# Nanobody variants against Salmonella SpaK

The target is SpaK, a surface presentation of antigens protein from Salmonella typhimurium. Its site combines helices, strand residues and loops, with hydrophobic side chains lying near charged ones.

Target sequence: MQHLDIAELVRSALEVSGCDPSLIGGIDSHSTIVLDLFALPSICISVKDDDVWIWAQLGADSMVVLQQRAYEILMTIMEGCHFARGGQLLLGEQNGELTLKALVHPDFLSDGEKFSTALNGFYNYLEVFSRSLMR

Starting nanobody sequence: QLQLVESGGGLVQAGGSLRLSCTASGSTNFMGWFRQGPGKEREFVAYIDLLSDNTYYADSVKGRFTISRDNAKNTLYLQMNSLKSEDTAVYYCAAGNSYLKASAVWGKGTRVTVSS

A model of the two together, with the target as the first chain:
Amino acid sequence: MQHLDIAELVRSALEVSGCDPSLIGGIDSHSTIVLDLFALPSICISVKDDDVWIWAQLGADSMVVLQQRAYEILMTIMEGCHFARGGQLLLGEQNGELTLKALVHPDFLSDGEKFSTALNGFYNYLEVFSRSLMR
Amino acid sequence: QLQLVESGGGLVQAGGSLRLSCTASGSTNFMGWFRQGPGKEREFVAYIDLLSDNTYYADSVKGRFTISRDNAKNTLYLQMNSLKSEDTAVYYCAAGNSYLKASAVWGKGTRVTVSS
Repeated sequence: MQHLDIAELVRSALEVSGCDPSLIGGIDSHSTIVLDLFALPSICISVKDDDVWIWAQLGADSMVVLQQRAYEILMTIMEGCHFARGGQLLLGEQNGELTLKALVHPDFLSDGEKFSTALNGFYNYLEVFSRSLMR
Repeated sequence: QLQLVESGGGLVQAGGSLRLSCTASGSTNFMGWFRQGPGKEREFVAYIDLLSDNTYYADSVKGRFTISRDNAKNTLYLQMNSLKSEDTAVYYCAAGNSYLKASAVWGKGTRVTVSS
């Protein structure tokens, strides 16, 4: 495969997960794809220089929570992340909020089933971080 | 096709209680409540991941509202205590098999009015 079509990969992953991709607007290869969740921050998917990022902003008070829960957050990061390149999730800061990021390992970009595994794995980490941050 | 039927809305005085119910026509992995007040956007109220039993609440309702379920009846409950005028809204049940909001099926809503 000479070029990754992230829009088609995401649609395929959503179908594997039992979600009709036509219900999600904005799935195209030229912009950030935003997947809204019930109660958790949206999962975003971006392509930069053929690298695929799955990421989420953790909310307005997340830097305060970091100050209180840094050890727990670091221990979670240190568990590793098998679908991320380098085997680890990344934390960043943007506009005063923590950002949880995964640089998706190429093995998880090969088809919709592999990418759905990465998406579901990222959801699980996002859920853990959101529980910690909301407490 | 999954269908959701809400009930339990009504008129209640501030400080009072109501219990909302949502019955699903089949089993689901995620269920929750949203509400839309007059002139406002629809907002998250409470949510349960039925696979893990983890519950989530909006800050505005924490300590006053409790989400629970009856798996045998595929029924979700929202117990609303210490109601305030700002809780006045149409309450919508949402459910789905994916964590993605876009895949959710929505009920028609049940109106809650809190009088002062």

Numbering runs sequentially along each chain and follows no antibody scheme. All structures and binding changes here are computed, and none has been confirmed by measurement.

In the starting model, binder F34, F44, Y47 and A104 gather around target loop residues F38 and A39. The binder loop from Y99 to S103 meets target C19, I24, L35 to L37 and the helix bearing N120 and Y123. Binder D49, N54 and Y56 lie near target E127. Each trial is compared with the template, the best design so far, which is initially the starting nanobody.

## Trial 1: Y99F and A102T

The Y99F/A102T variant is predicted to bind far less tightly than the template. Binder Y99 lies against target L37, N120 and Y123 and hydrogen-bonds to N120 and the L119 and N120 backbone, while binder A102 touches target I24. Losing the tyrosine hydroxyl is a plausible cause, but the variant has no reliable pose, and threonine may contribute.

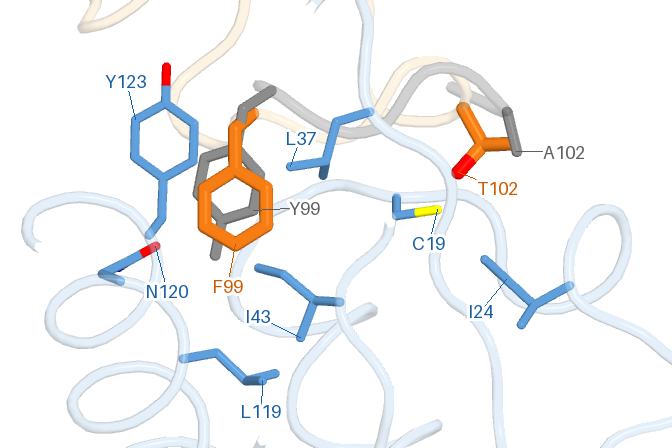
Y99F and A102T, with old side chains in gray, new ones in orange, and target residues including I24, L37, N120 and Y123 in blue. The close-ups each come from a single predicted structure, whose polar contacts are dashed; the text counts only contacts that most of the models share.

## Trial 2: N54S and L100K

With N54S and L100K, the binder is expected to rank far below the template. Binder N54 hydrogen-bonds to target E127, and binder L100 rests on target C19 and L35. The variant cannot be placed with confidence. A lysine charge would suit that nonpolar patch poorly, though the shorter serine could also matter.

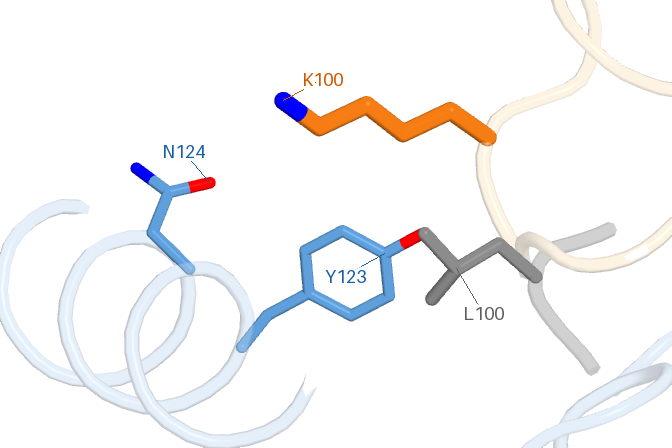
L100K near target Y123 and N124, with the old binder overlaid on the new pose.

## Trial 3: N54W and Y99S

N54W with Y99S appears severely detrimental to predicted binding. No dependable pose emerges. Serine removes the ring that binder Y99 sets against target L37 and Y123, which may be enough, but the bulk of tryptophan beside target E127 and R131 is not tested separately.

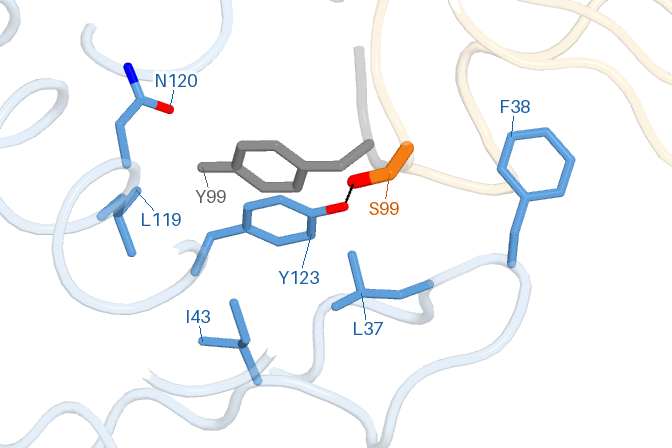
Y99S with target L37, F38, I43, L119, N120 and Y123.

## Trial 4: K101I and A102I

Checked in silico, K101I with A102I looks like a wash, so the template stays. Binder I101 keeps the backbone hydrogen bond to target D36 and extends its packing to F38. Binder position 102 shifts from target I24 to L23, and binder Y56 loses packing against target E127 and R131. Gains and losses may cancel.

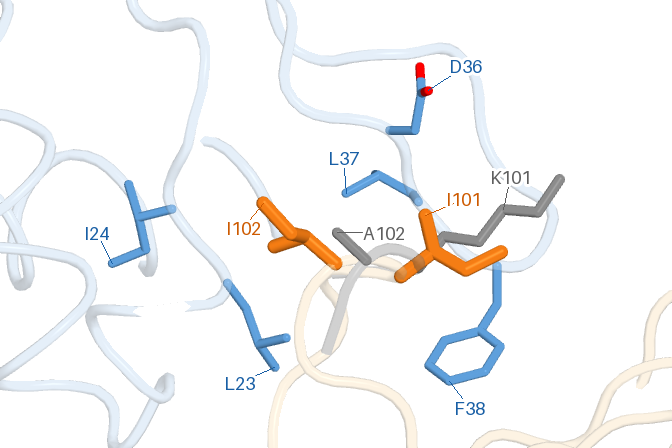
K101I and A102I with target L23, I24, D36, L37 and F38.

## Trial 5: Y47L

For Y47L, computed binding is essentially unchanged, and the mutation is not kept. Leucine holds target F38 but gives up A39, while binder Y99 gains a backbone hydrogen bond to target F38. Binder N54 also loses its bond to target E127, suggesting that neither this bond nor the ring at binder position 47 is essential.

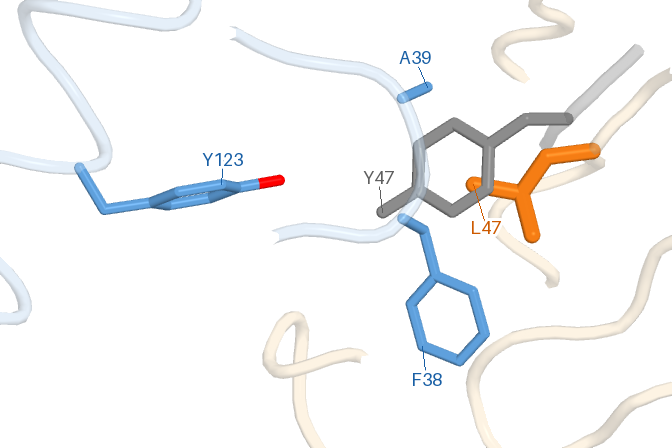
Y47L beside target F38, A39 and Y123.

## Trial 6: F30M and N54S

With F30M and N54S, predicted binding goes down sharply. Binder F30 only grazes target F38 and Y123, and the variant's placement is too uncertain to interpret. Both variants carrying N54S have fared badly, which casts suspicion on serine near target E127, but each has a second mutation.

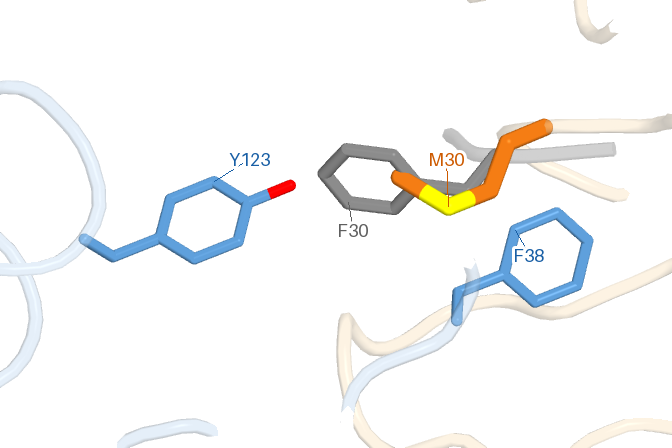
F30M beside target F38 and Y123.

## Trial 7: L100F

The L100F complex is modelled as slightly less tight than the template's. Phenylalanine keeps target C19 and L35 and adds L14 and L37. Next door, binder Y99 gains a backbone bond to target F38 but loses those to the L119 and N120 backbone. The larger ring may win its contacts at some cost to its neighbour.

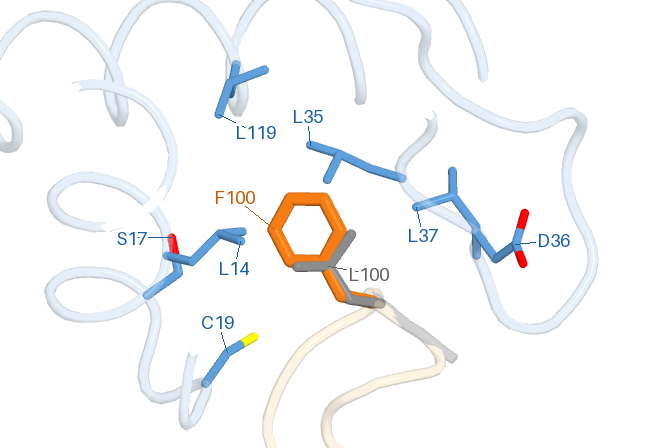
L100F among target residues including L14, C19, L35 and L37.

## Trial 8: N54F and N97P

With N54F and N97P, the binder is predicted to rank above the template, and it becomes the new template. Binder F54 lies against target E127 and R131, whose side-chain carbons can support a ring. The asparagine's hydrogen bond goes, but binder S52 now bonds to target E127. Binder N97 has no steady contact and P97 only brushes target G18, so any help from proline may come through stiffening the loop. Either mutation could carry the gain.

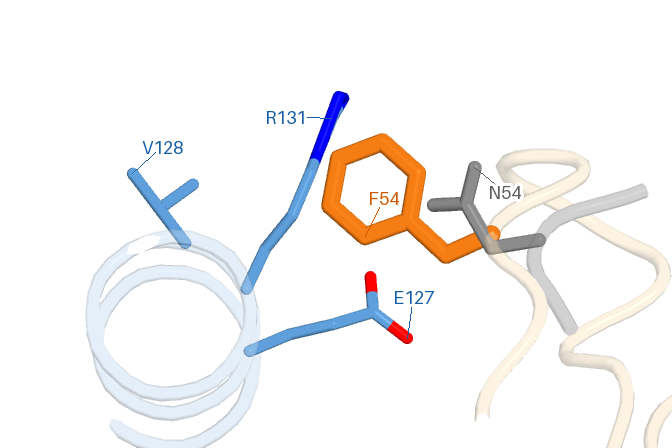
N54F with target E127, V128 and R131.

## Trial 9: L100F and A102I

L100F with A102I appears detrimental to modelled binding. Binder F100 adds target L14, S17 and L37, while binder I102 trades target I24 for C19. Elsewhere, binder F30 loses its packing and Y47 its hydrogen bond, both to target Y123. The enlarged loop may be shifting how the nanobody sits.

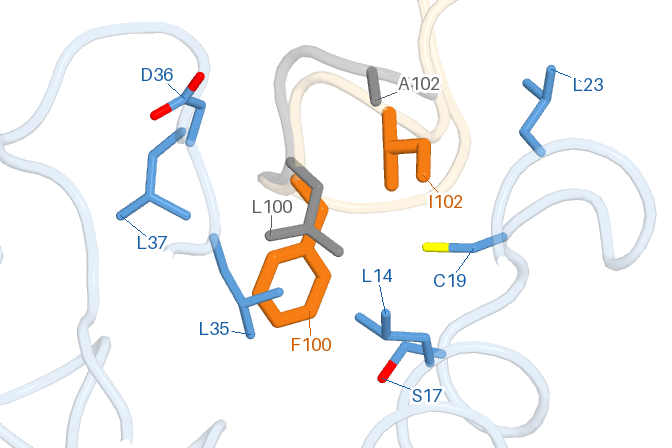
L100F and A102I with target residues including L14, S17, C19, L23 and L35.

## Trial 10: Y99W

In silico, Y99W looks like an even trade, and tyrosine stays. Tryptophan reaches target L35, I43 and L119 and still hydrogen-bonds to N120, but loses the backbone bond to F38. A large aromatic with a hydrogen-bond donor seems to be what suits this spot, which would fit the poor showing of the phenylalanine and serine variants.

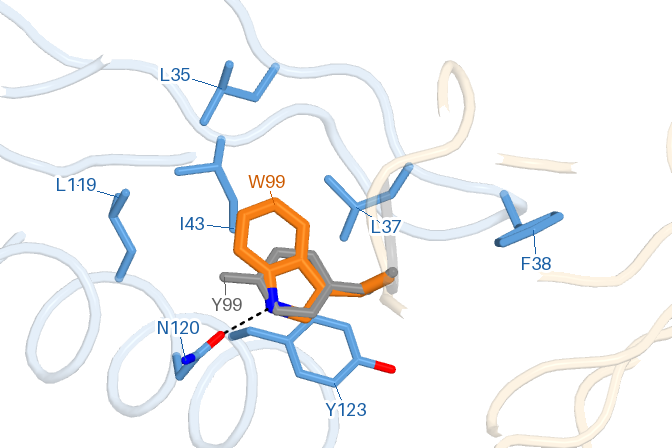
Y99W among target residues including L35, I43, L119, N120 and Y123.

## Trial 11: S98M and S103Y

For S98M with S103Y, predicted binding deteriorates relative to the template. Binder M98 gains target C19, and binder Y103 spreads from target C19 onto D20, L23 and I24, bonding to the D20 backbone. Between them, binder Y99, L100 and K101 lose packing on target L37, C19 and D36, respectively. Bulk on the flanks may unseat the middle of the loop.

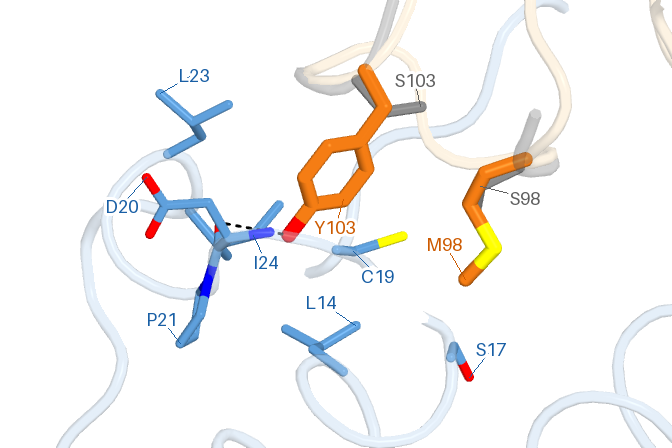
S103Y and S98M with target residues including C19, D20, L23 and I24.

## Trial 12: D49N and K101I

With D49N and K101I, computed binding goes up, and both mutations enter the template. Binder D49 holds a negative charge close to target E127, whereas neutral asparagine hydrogen-bonds to it. Binder I101 again adds target F38 while keeping the backbone bond to D36. Relief of repulsion is an attractive explanation, since K101I brings no net gain alongside A102I, but neither mutation is tested alone.

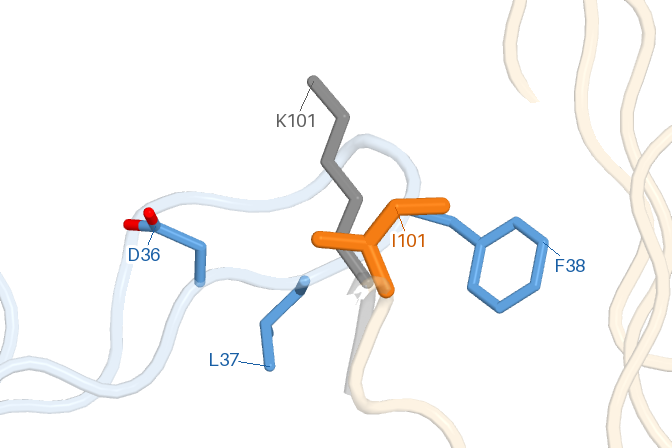
K101I against target D36, L37 and F38.

## Trial 13: F30Y

The F30Y variant is predicted to bind slightly more tightly than the template and replaces it. The ring stays on target F38 and loses Y123, while binder Y99 regains a hydrogen bond to the target N120 backbone. The new hydroxyl has no evident partner on the target, so the small benefit may be indirect.

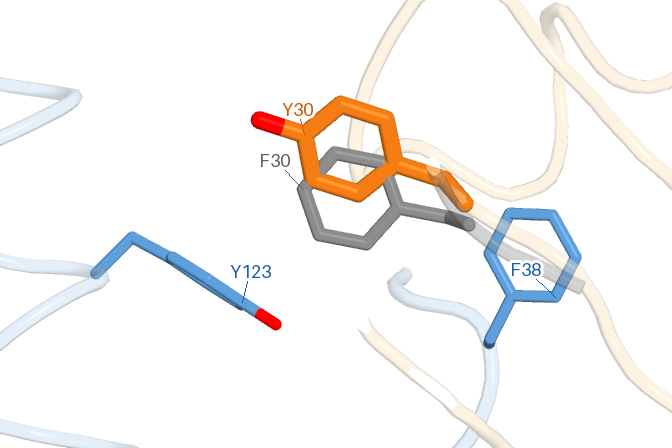
F30Y beside target F38 and Y123.

## Trial 14: A104L

With A104L, the binder is expected to rank far below the template. Both side chains touch target F38, but with leucine, binder S52 loses its bond to target E127 and binder F54 loses target L40 and S130. Despite some new contacts elsewhere, the likely reading is that space beside target F38 is tight and extra bulk displaces the binder.

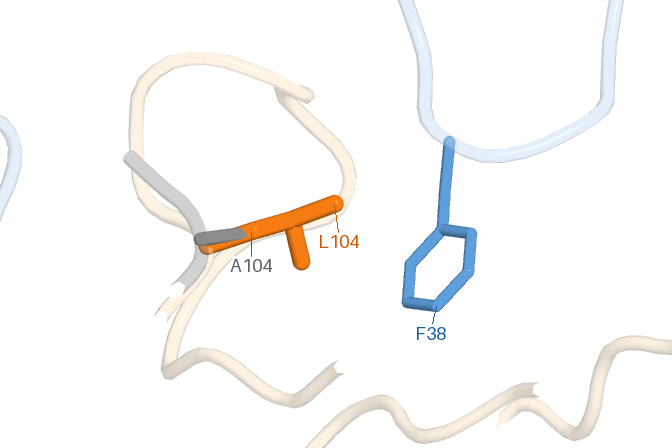
A104L against target F38.

## Trial 15: D53G and L100F

D53G with L100F appears inconsequential for predicted binding, and neither is kept. Binder position 53 only skims target R131 with either residue. Binder F100 extends from target C19 to L14, L35 and L37, while binder A102 loses target I24. The tie could reflect either negligible effects or opposing ones.

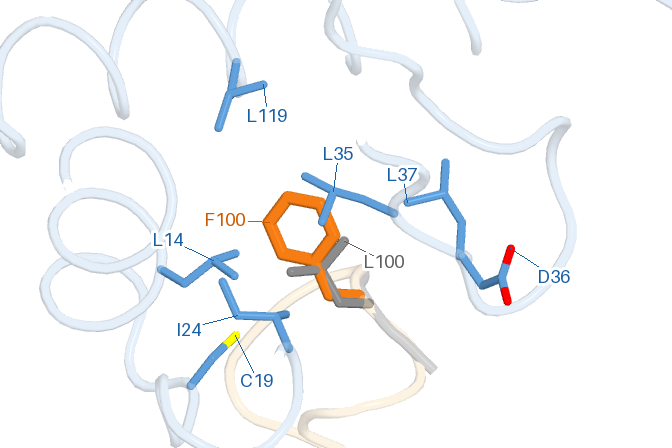
L100F with target residues including L14, C19, I24, L35 and L37.

## Trial 16: N49L and S103V

Checked in silico, N49L with S103V looks like a major downgrade. Leucine cannot make the hydrogen bond that binder N49 offers target E127, and valine puts a branched side chain where binder S103 meets target C19. Without a trustworthy pose, either remains a possible cause.

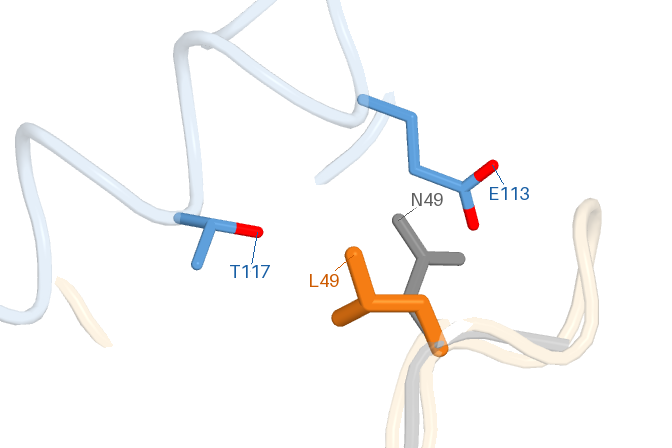
N49L near target E113 and T117, with the old binder overlaid on the new pose.

## Trial 17: D53G

For D53G alone, modelled binding deteriorates. Contact with target R131 remains marginal, and binder S52 and Y56 even gain hydrogen bonds, so the contacts do not explain the loss. Glycine may loosen the loop or remove a longer-range attraction to that arginine. By comparison, L100F seems to offset this cost in trial 15, so its effect probably depends on the background.

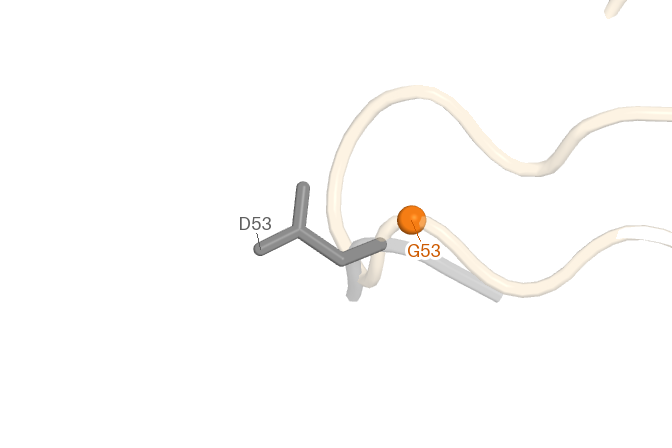
D53G, with no target residue close enough to be drawn.

## Trial 18: F54N and I101L

With F54N and I101L, predicted binding goes down, and the template stands. Binder L101 keeps the same contacts with target D36, L37 and F38. Binder N54 bonds to target R131 but lacks the ring's reach to L40 and S130, and binder S52 and Y99 lose their bonds to target E127 and F38, respectively. This fits a useful role for binder F54, though leucine could also disturb its own loop.

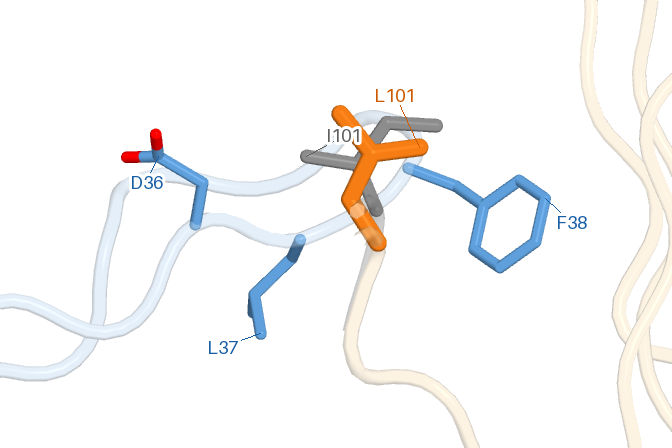
I101L against target D36, L37 and F38.

## The final design: F30Y, D49N, N54F, N97P and K101I

The best design overall is the template from trial 13. It is predicted to bind far better than the start, with a confidently modelled interface.

Final sequence: QLQLVESGGGLVQAGGSLRLSCTASGSTNYMGWFRQGPGKEREFVAYINLLSDFTYYADSVKGRFTISRDNAKNTLYLQMNSLKSEDTAVYYCAAGPSYLIASAVWGKGTRVTVSS

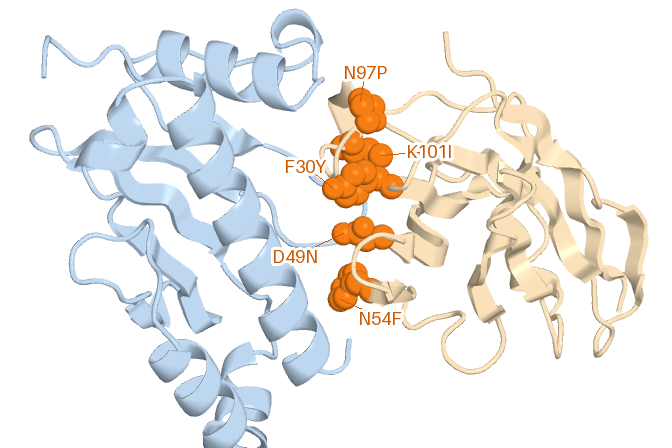
The whole final complex, with the target in pale blue, the binder in pale orange and side chains that differ from the start as orange spheres.

## What SpaK wants from a binder

The predictions favor a close-fitting hydrophobic surround for target F38 and A39, supplied by binder Y30, F34, F44, Y47, I101 and A104. Leucine is tolerated at binder position 47, but position 104 does much better as alanine.

At binder position 99, they favor a large aromatic that can hydrogen-bond to target N120, either tyrosine or tryptophan. The backbone of binder position 101 pairs with target D36 whether it carries lysine, isoleucine or leucine. Binder L100, A102 and S103 suffice for the patch around target C19, where larger residues add contacts without a dependable gain.

Near target E127 and R131, the favored binder combination is neutral, polar N49 and S52 with aromatic F54, keeping D53 over glycine. Support for binder N49, F54, P97 and I101 comes only from paired mutations.

The predictions argue against a negative charge facing target E127, lysine in the nonpolar patch, and bulk that disturbs existing contacts, although the first two also rest on paired changes.